# Reading a nanobody interface, one variant at a time

The most distinctive residue of this site is a loop tyrosine, an aromatic surface that several parts of a binder can share. It belongs to a PPC domain-containing protein from Tahibacter sp., and the binder is a nanobody.

Target sequence: YGYSAVSNLSITGSFSTTSGNALQNGVPRTGLSGATSSTQTFTLAVPAGATNLRFVTSGGTGDADMYVKFGSAPTTSSYDCRPYLSGNNETCTITTAQAGTYYVMIRGYSAYSGLSLTGSFTP

Starting nanobody: EVQLVESGGGLVEAGGSLRLSCVASGLTFSDYEMAWFRQVPGQEREFVSHIESRRGETYYADSVKGRFTISRDNAKNAMYLQMNELKPDDTAVYYCAAATPDLKNAFKAENYDFWGQGTQVTVSS

Residues are numbered sequentially along each chain. Nothing here has been measured in a lab: the structures are predicted, and each effect is called from how favorably a structure prediction model rates the interface.

The tyrosine is target Y84. In the starting design, binder E33 (CDR1), E52 (CDR2) and L103 (CDR3) all pack against it. Charge surrounds it: target D63 and D65 pair with binder R54, target R82 with binder E52, and target R107 with binder E57. CDR3 runs along the loop from Y79 to L85, joined to it by several backbone hydrogen bonds, while binder F107 packs on target S77 and Y79. This design is the first reference; a variant replaces it only when its predicted binding is better.

## E33->D with A106->Y

This variant shortens an acid in CDR1 and puts a large aromatic in place of a small CDR3 residue. It is predicted to diminish binding strongly, and the reference stays. In the reference, E33 packs on target Y84, and A106 packs there too while its backbone hydrogen-bonds to Y79. The model places neither new side chain reliably, so the contacts cannot explain the drop. Tyrosine's bulk at 106 is a possible cause, but the two mutations are not separated.

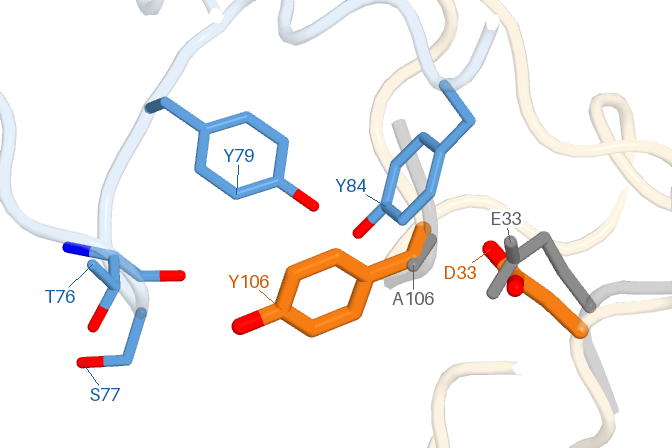
Binder mutations A106->Y and E33->D, with the old side chains in gray, the new ones in orange and target residues T76, S77, Y79 and Y84 in blue; the variant is laid onto the earlier design's pose. These views use one predicted model apiece and draw its polar contacts as dashes; the description keeps to bonds found in a majority of the models.

## E33->N with Y59->K

Here CDR1 loses a negative charge and CDR2 exchanges an aromatic for a positive charge. The variant is predicted to diminish binding, so the reference is unchanged. N33 makes only slight contact with target Y84, where E33 packed. K59 still packs on target T76 and S77, as Y59 did. Nearby, R55 gains a salt bridge with target D63, while R54 no longer packs on Y109. The weaker contact with Y84 probably contributes to the loss.

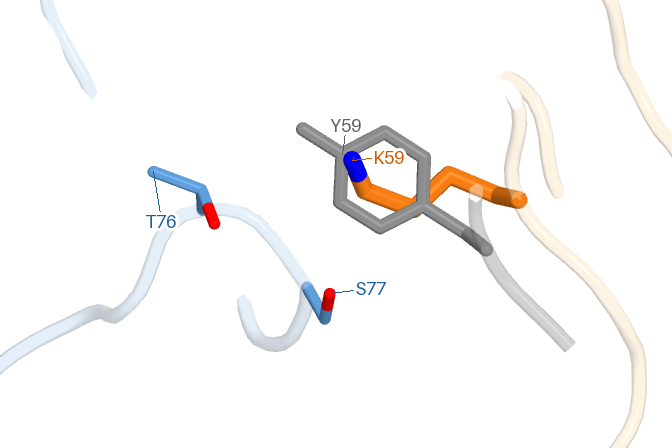
Binder mutation Y59->K beside target residues T76 and S77.

## Y59->L with K104->Y

One mutation replaces an aromatic with a smaller greasy residue in CDR2; the other replaces a lysine with an aromatic in CDR3. Together they are predicted to boost binding, and this variant becomes the reference. The contacts do not show why. L59 packs on target S77 but not T76. Y104 keeps its packing on C81 and its backbone pairing with R82, yet gives up P83 and the hydrogen bond to the T91 backbone. In CDR2, R55 gains a salt bridge with D63 as R54 loses the one with D65.

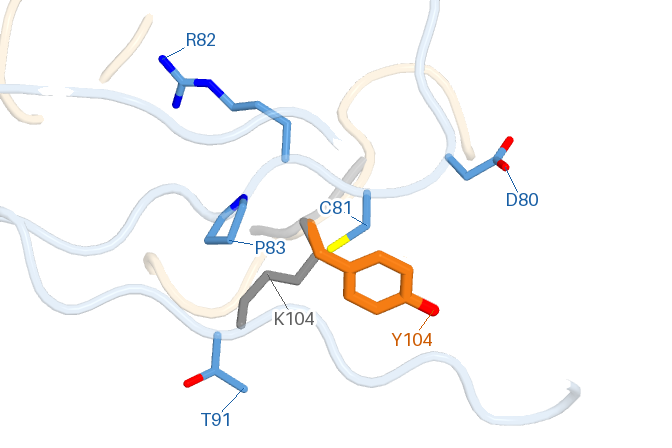
Binder mutation K104->Y beside target residues D80, C81, R82, P83 and T91.

## Y104->K with N111->E

Starting from the new reference, this variant restores lysine at 104 and adds an acid late in CDR3. It is predicted to boost binding again and becomes the reference, still carrying L59. K104 recovers its packing on target P83 and its side-chain hydrogen bond to the T91 backbone, and R54 regains its salt bridge with D65. Residue 111 has no steady target contact before or after. The recovered lysine contacts may help, but E111 arrives in the same step and its share is unknown.

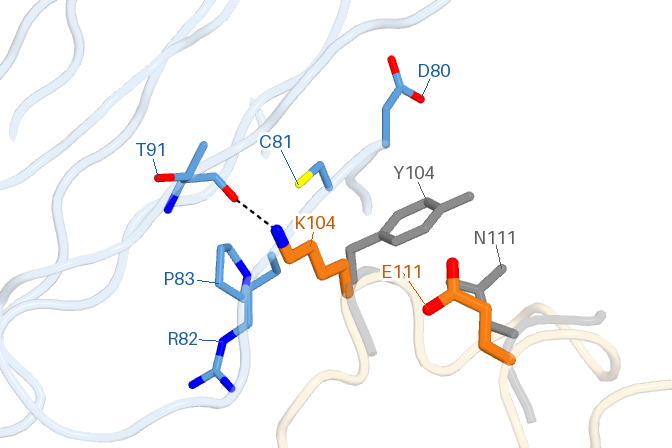
Binder mutations Y104->K and N111->E, with target residues D80, C81, R82, P83 and T91.

## R54->Y with F107->L

The arginine of CDR2 becomes an aromatic, and the phenylalanine of CDR3 becomes aliphatic. Predicted binding diminishes strongly, and the reference holds. R54 bridges both target acids, D63 and D65; Y54 keeps only a hydrogen bond to D63 and packing on S86. L107 packs on target Y79 but no longer on S77. Losing a positive charge beside two acids is a likely cost, though the change at 107 may add to it.

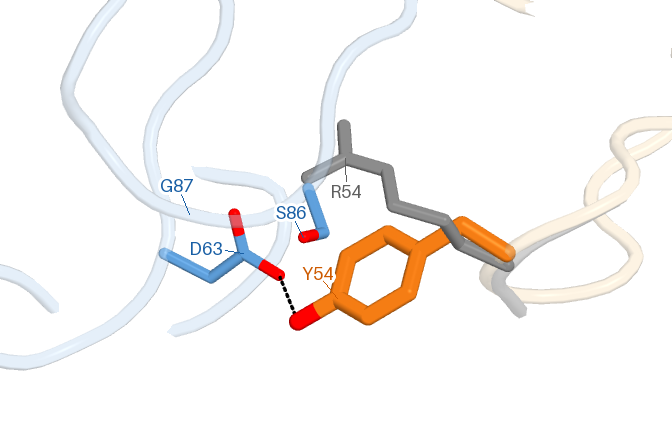
Binder mutation R54->Y near target residues D63, S86 and G87, with the old binder laid onto the new pose.

## L59->M with K104->S

A longer, flexible side chain enters CDR2 while a short polar one replaces lysine in CDR3. The result is a predicted loss of binding, and the reference stands. M59 actually gains packing, touching target Y79 as well as S77. S104 retains only the backbone pairing with R82; the contacts with C81, P83 and the T91 backbone are gone. Serine is probably too short to replace what lysine does here.

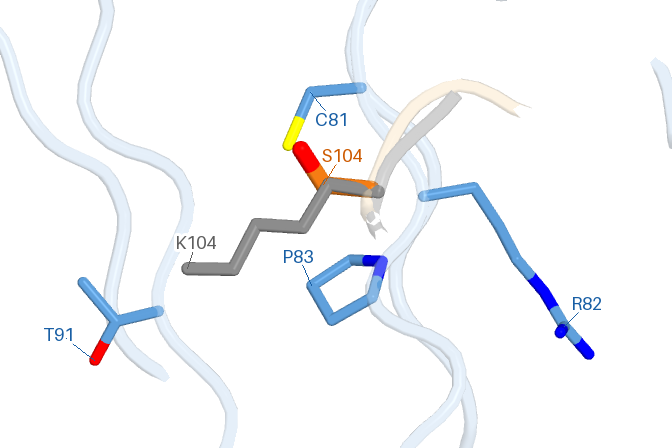
Binder mutation K104->S beside target residues C81, R82, P83 and T91.

## N105->Y with F107->Q

This variant puts a bulky aromatic at 105 and removes one at 107. It is predicted to diminish binding strongly, leaving the reference in place. N105 packs on target Y79 and its side chain hydrogen-bonds to the D80 backbone; Y105 turns instead to C81 and the T93 backbone. Q107 has little contact with Y79 and none listed with S77. The backbone hydrogen bond from A106 to Y79 also disappears. Swapping an aromatic for a polar chain at 107 plausibly weakens the packing there.

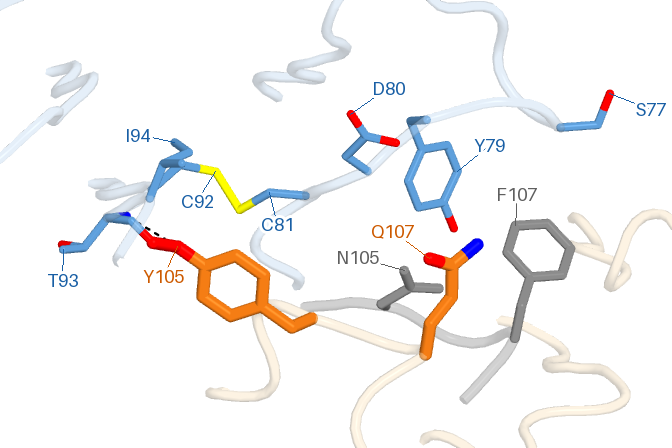
Binder mutations N105->Y and F107->Q, with target residues S77, Y79, D80, C81, C92, T93 and I94.

## L103->T with K104->R

A greasy residue becomes smaller and more polar, and its neighbor trades one positive charge for another. Binding is predicted to diminish strongly, so nothing is carried forward. L103 packs on target Y84 and pairs with it through the backbone; T103 loses both and only grazes R82, P83 and Y84. R104 still packs on C81 and P83 and keeps the backbone pairing with R82, but not the hydrogen bond to the T91 backbone. The poorer contact with Y84 is a likely part of the loss.

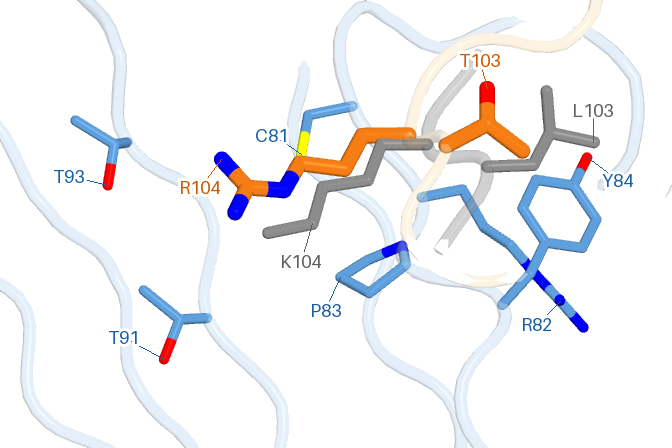
Binder mutations K104->R and L103->T, with target residues C81, R82, P83, Y84, T91 and T93.

## E57->L with P101->M

An acid in CDR2 becomes greasy, and a proline in CDR3 becomes a longer, flexible residue. The variant is predicted to diminish binding, and the reference remains. E57 forms a salt bridge with target R107, whereas L57 has no steady contact. M101 loses the backbone pairing with L85 and makes only light contact with Y84 and L85. An uncharged leucine cannot answer R107, which probably accounts for some of the loss.

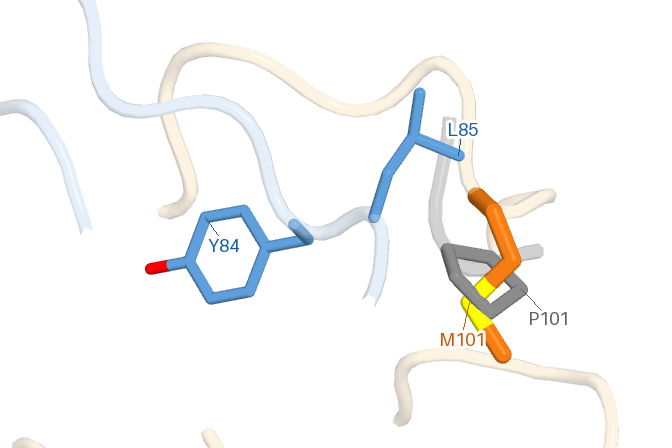
Binder mutation P101->M beside target residues Y84 and L85.

## D102->E with F107->D

One acid is lengthened, and the CDR3 phenylalanine becomes an acid. Predicted binding diminishes strongly; the reference is kept. D102 makes slight contact with target L85, and F107 packs on S77 and Y79. Neither replacement is placed dependably, so no new contacts can be read. Aspartate lacks the aromatic surface that F107 offers, which may matter here.

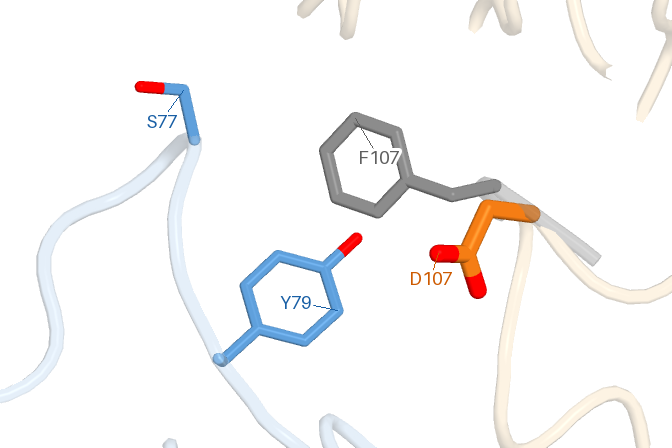
Binder mutation F107->D near target residues S77 and Y79.

## R54->S with L59->F

Here arginine gives way to a small neutral residue, and leucine to an aromatic. The variant is predicted to diminish binding strongly and is set aside. S54 has no steady target contact, so both salt bridges from this position disappear. F59 loses the packing on S77 and only skims T76. R55 gains a salt bridge with D63, but that does not rescue the prediction. The missing charge at 54 again looks costly.

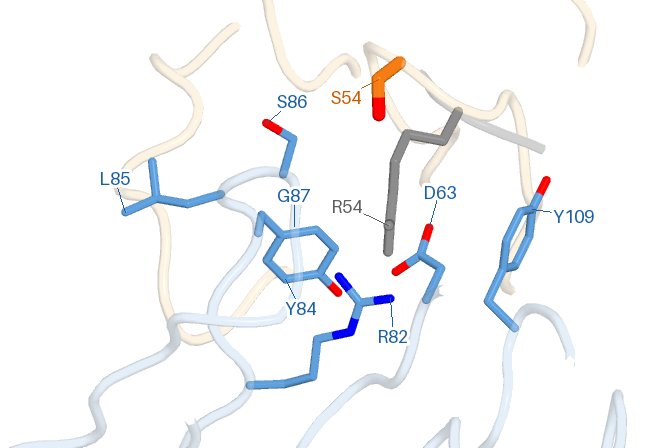
Binder mutation R54->S near target residues D63, R82, Y84, L85, S86, G87 and Y109.

## R55->K with L103->G

One mutation keeps a positive charge in CDR2; the other strips the side chain from CDR3 position 103. Binding is predicted to diminish strongly, and the reference is unchanged. K55 keeps every listed contact of R55: packing on target Y109 and hydrogen bonds with its backbone. G103, by contrast, loses the packing and backbone pairing with Y84. The contacts therefore point toward 103, without proving that K55 is harmless.

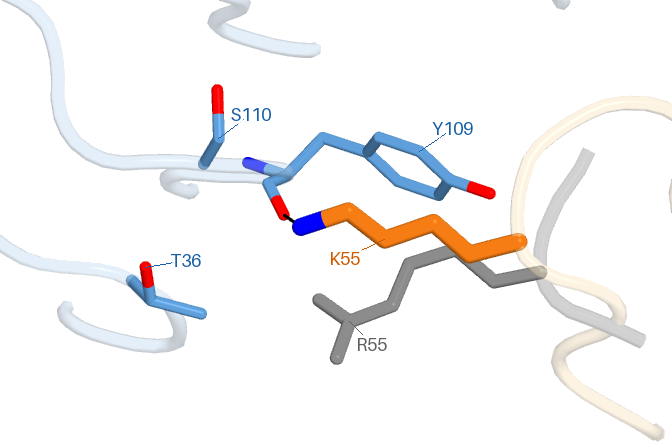
Binder mutation R55->K beside target residues T36, Y109 and S110.

## R55->T with D102->L

This variant replaces a positive charge with a small polar residue and an acid with a greasy one. It is predicted to boost binding and becomes the reference. T55 still packs on target Y109 but gives up the hydrogen bonds R55 made with its backbone. L102 packs on target L85, which D102 only brushed. Greasy against greasy is a reasonable explanation, although some packing by R54, N105 and A106 is lost and the two mutations are not separated.

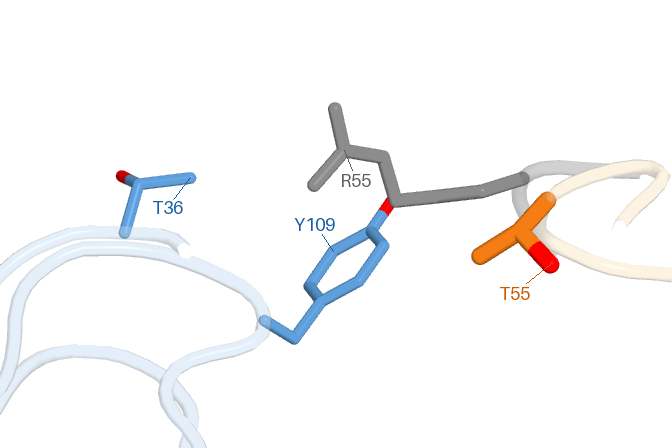
Binder mutation R55->T beside target residues T36 and Y109.

## L103->I with F107->G

Leucine becomes its branched isomer, and phenylalanine loses its side chain entirely. The variant is predicted to diminish binding strongly, so the reference stays. The starting contacts are L103 with target Y84 and F107 with S77 and Y79; the new residues have no reliable placement. Glycine offers no aromatic surface at 107, a plausible cost. Isoleucine is as greasy as leucine, so its own effect remains open.

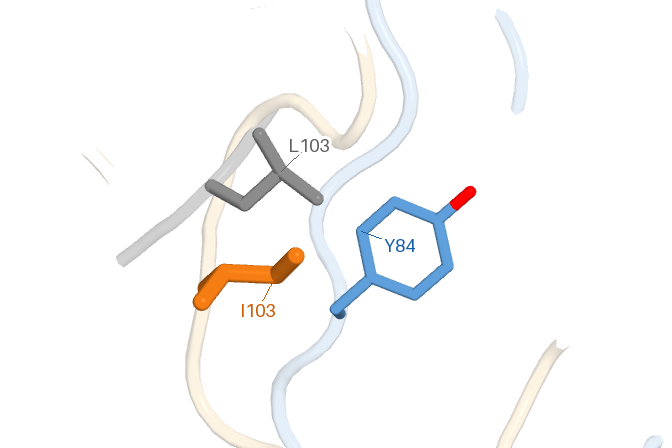
Binder mutation L103->I beside target residue Y84.

## R54->Y with A106->I

The aromatic returns at 54, now paired with a bulky greasy residue at 106. Predicted binding diminishes strongly, and the reference is retained. R54 holds target D63 and D65 and packs on Y109, while A106 hydrogen-bonds through its backbone to Y79. Neither replacement is placed with confidence. The loss of positive charge near the two acids is a likely contributor; added bulk at 106 may be another.

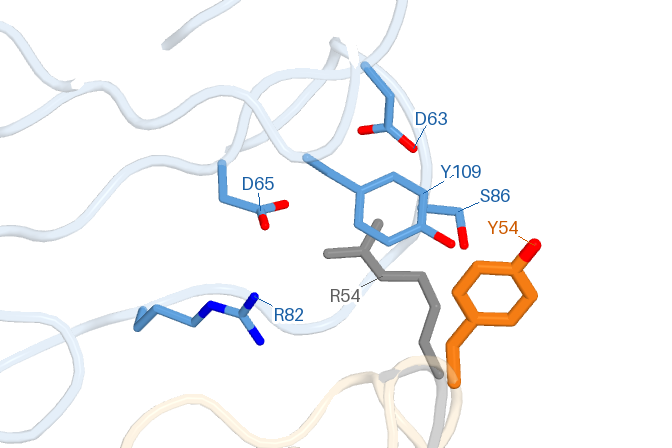
Binder mutation R54->Y near target residues D63, D65, R82, S86 and Y109, with the variant laid onto the earlier design's pose.

## The resulting design

The overall best is the variant that introduced T55 and L102. Relative to the start it carries R55->T, Y59->L, D102->L and N111->E, and its predicted binding is far better.

Final nanobody: EVQLVESGGGLVEAGGSLRLSCVASGLTFSDYEMAWFRQVPGQEREFVSHIESRTGETLYADSVKGRFTISRDNAKNAMYLQMNELKPDDTAVYYCAAATPLLKNAFKAEEYDFWGQGTQVTVSS

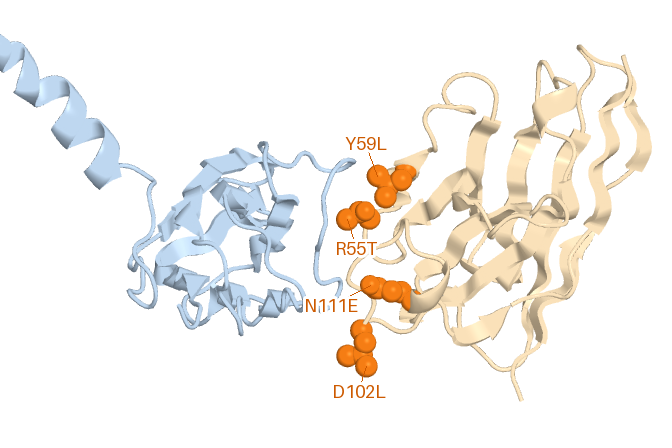
The whole final complex, with the target in pale blue, the binder in pale orange and the side chains that differ from the start as orange spheres.

## What this target wants from a binder

The predictions favor a positive charge at binder 54, facing target D63 and D65: tyrosine, twice, and serine all accompany large losses. They also favor an acid at 57 for target R107, and glutamate at 33 against Y84, though each replacement was tested with a partner.

In CDR3, leucine at 103 suits Y84, and threonine, glycine and isoleucine all come with large losses. Phenylalanine at 107 is best kept against S77 and Y79; leucine, glutamine, aspartate and glycine all fare badly in company. Small alanine at 106, asparagine at 105 and proline at 101 are also safer left alone. A greasy residue at 102 can meet target L85.

Some positions call for more caution. Lysine at 104 makes the fullest contacts, yet tyrosine there was part of one improvement. Leucine at 59 appears in that same improvement, while lysine, methionine and phenylalanine appear in losses. Threonine at 55 is acceptable alongside L102, and E111 has no contact to explain any benefit. Above all, avoid removing charge opposite the target's acids, or aromatic surface beside Y79.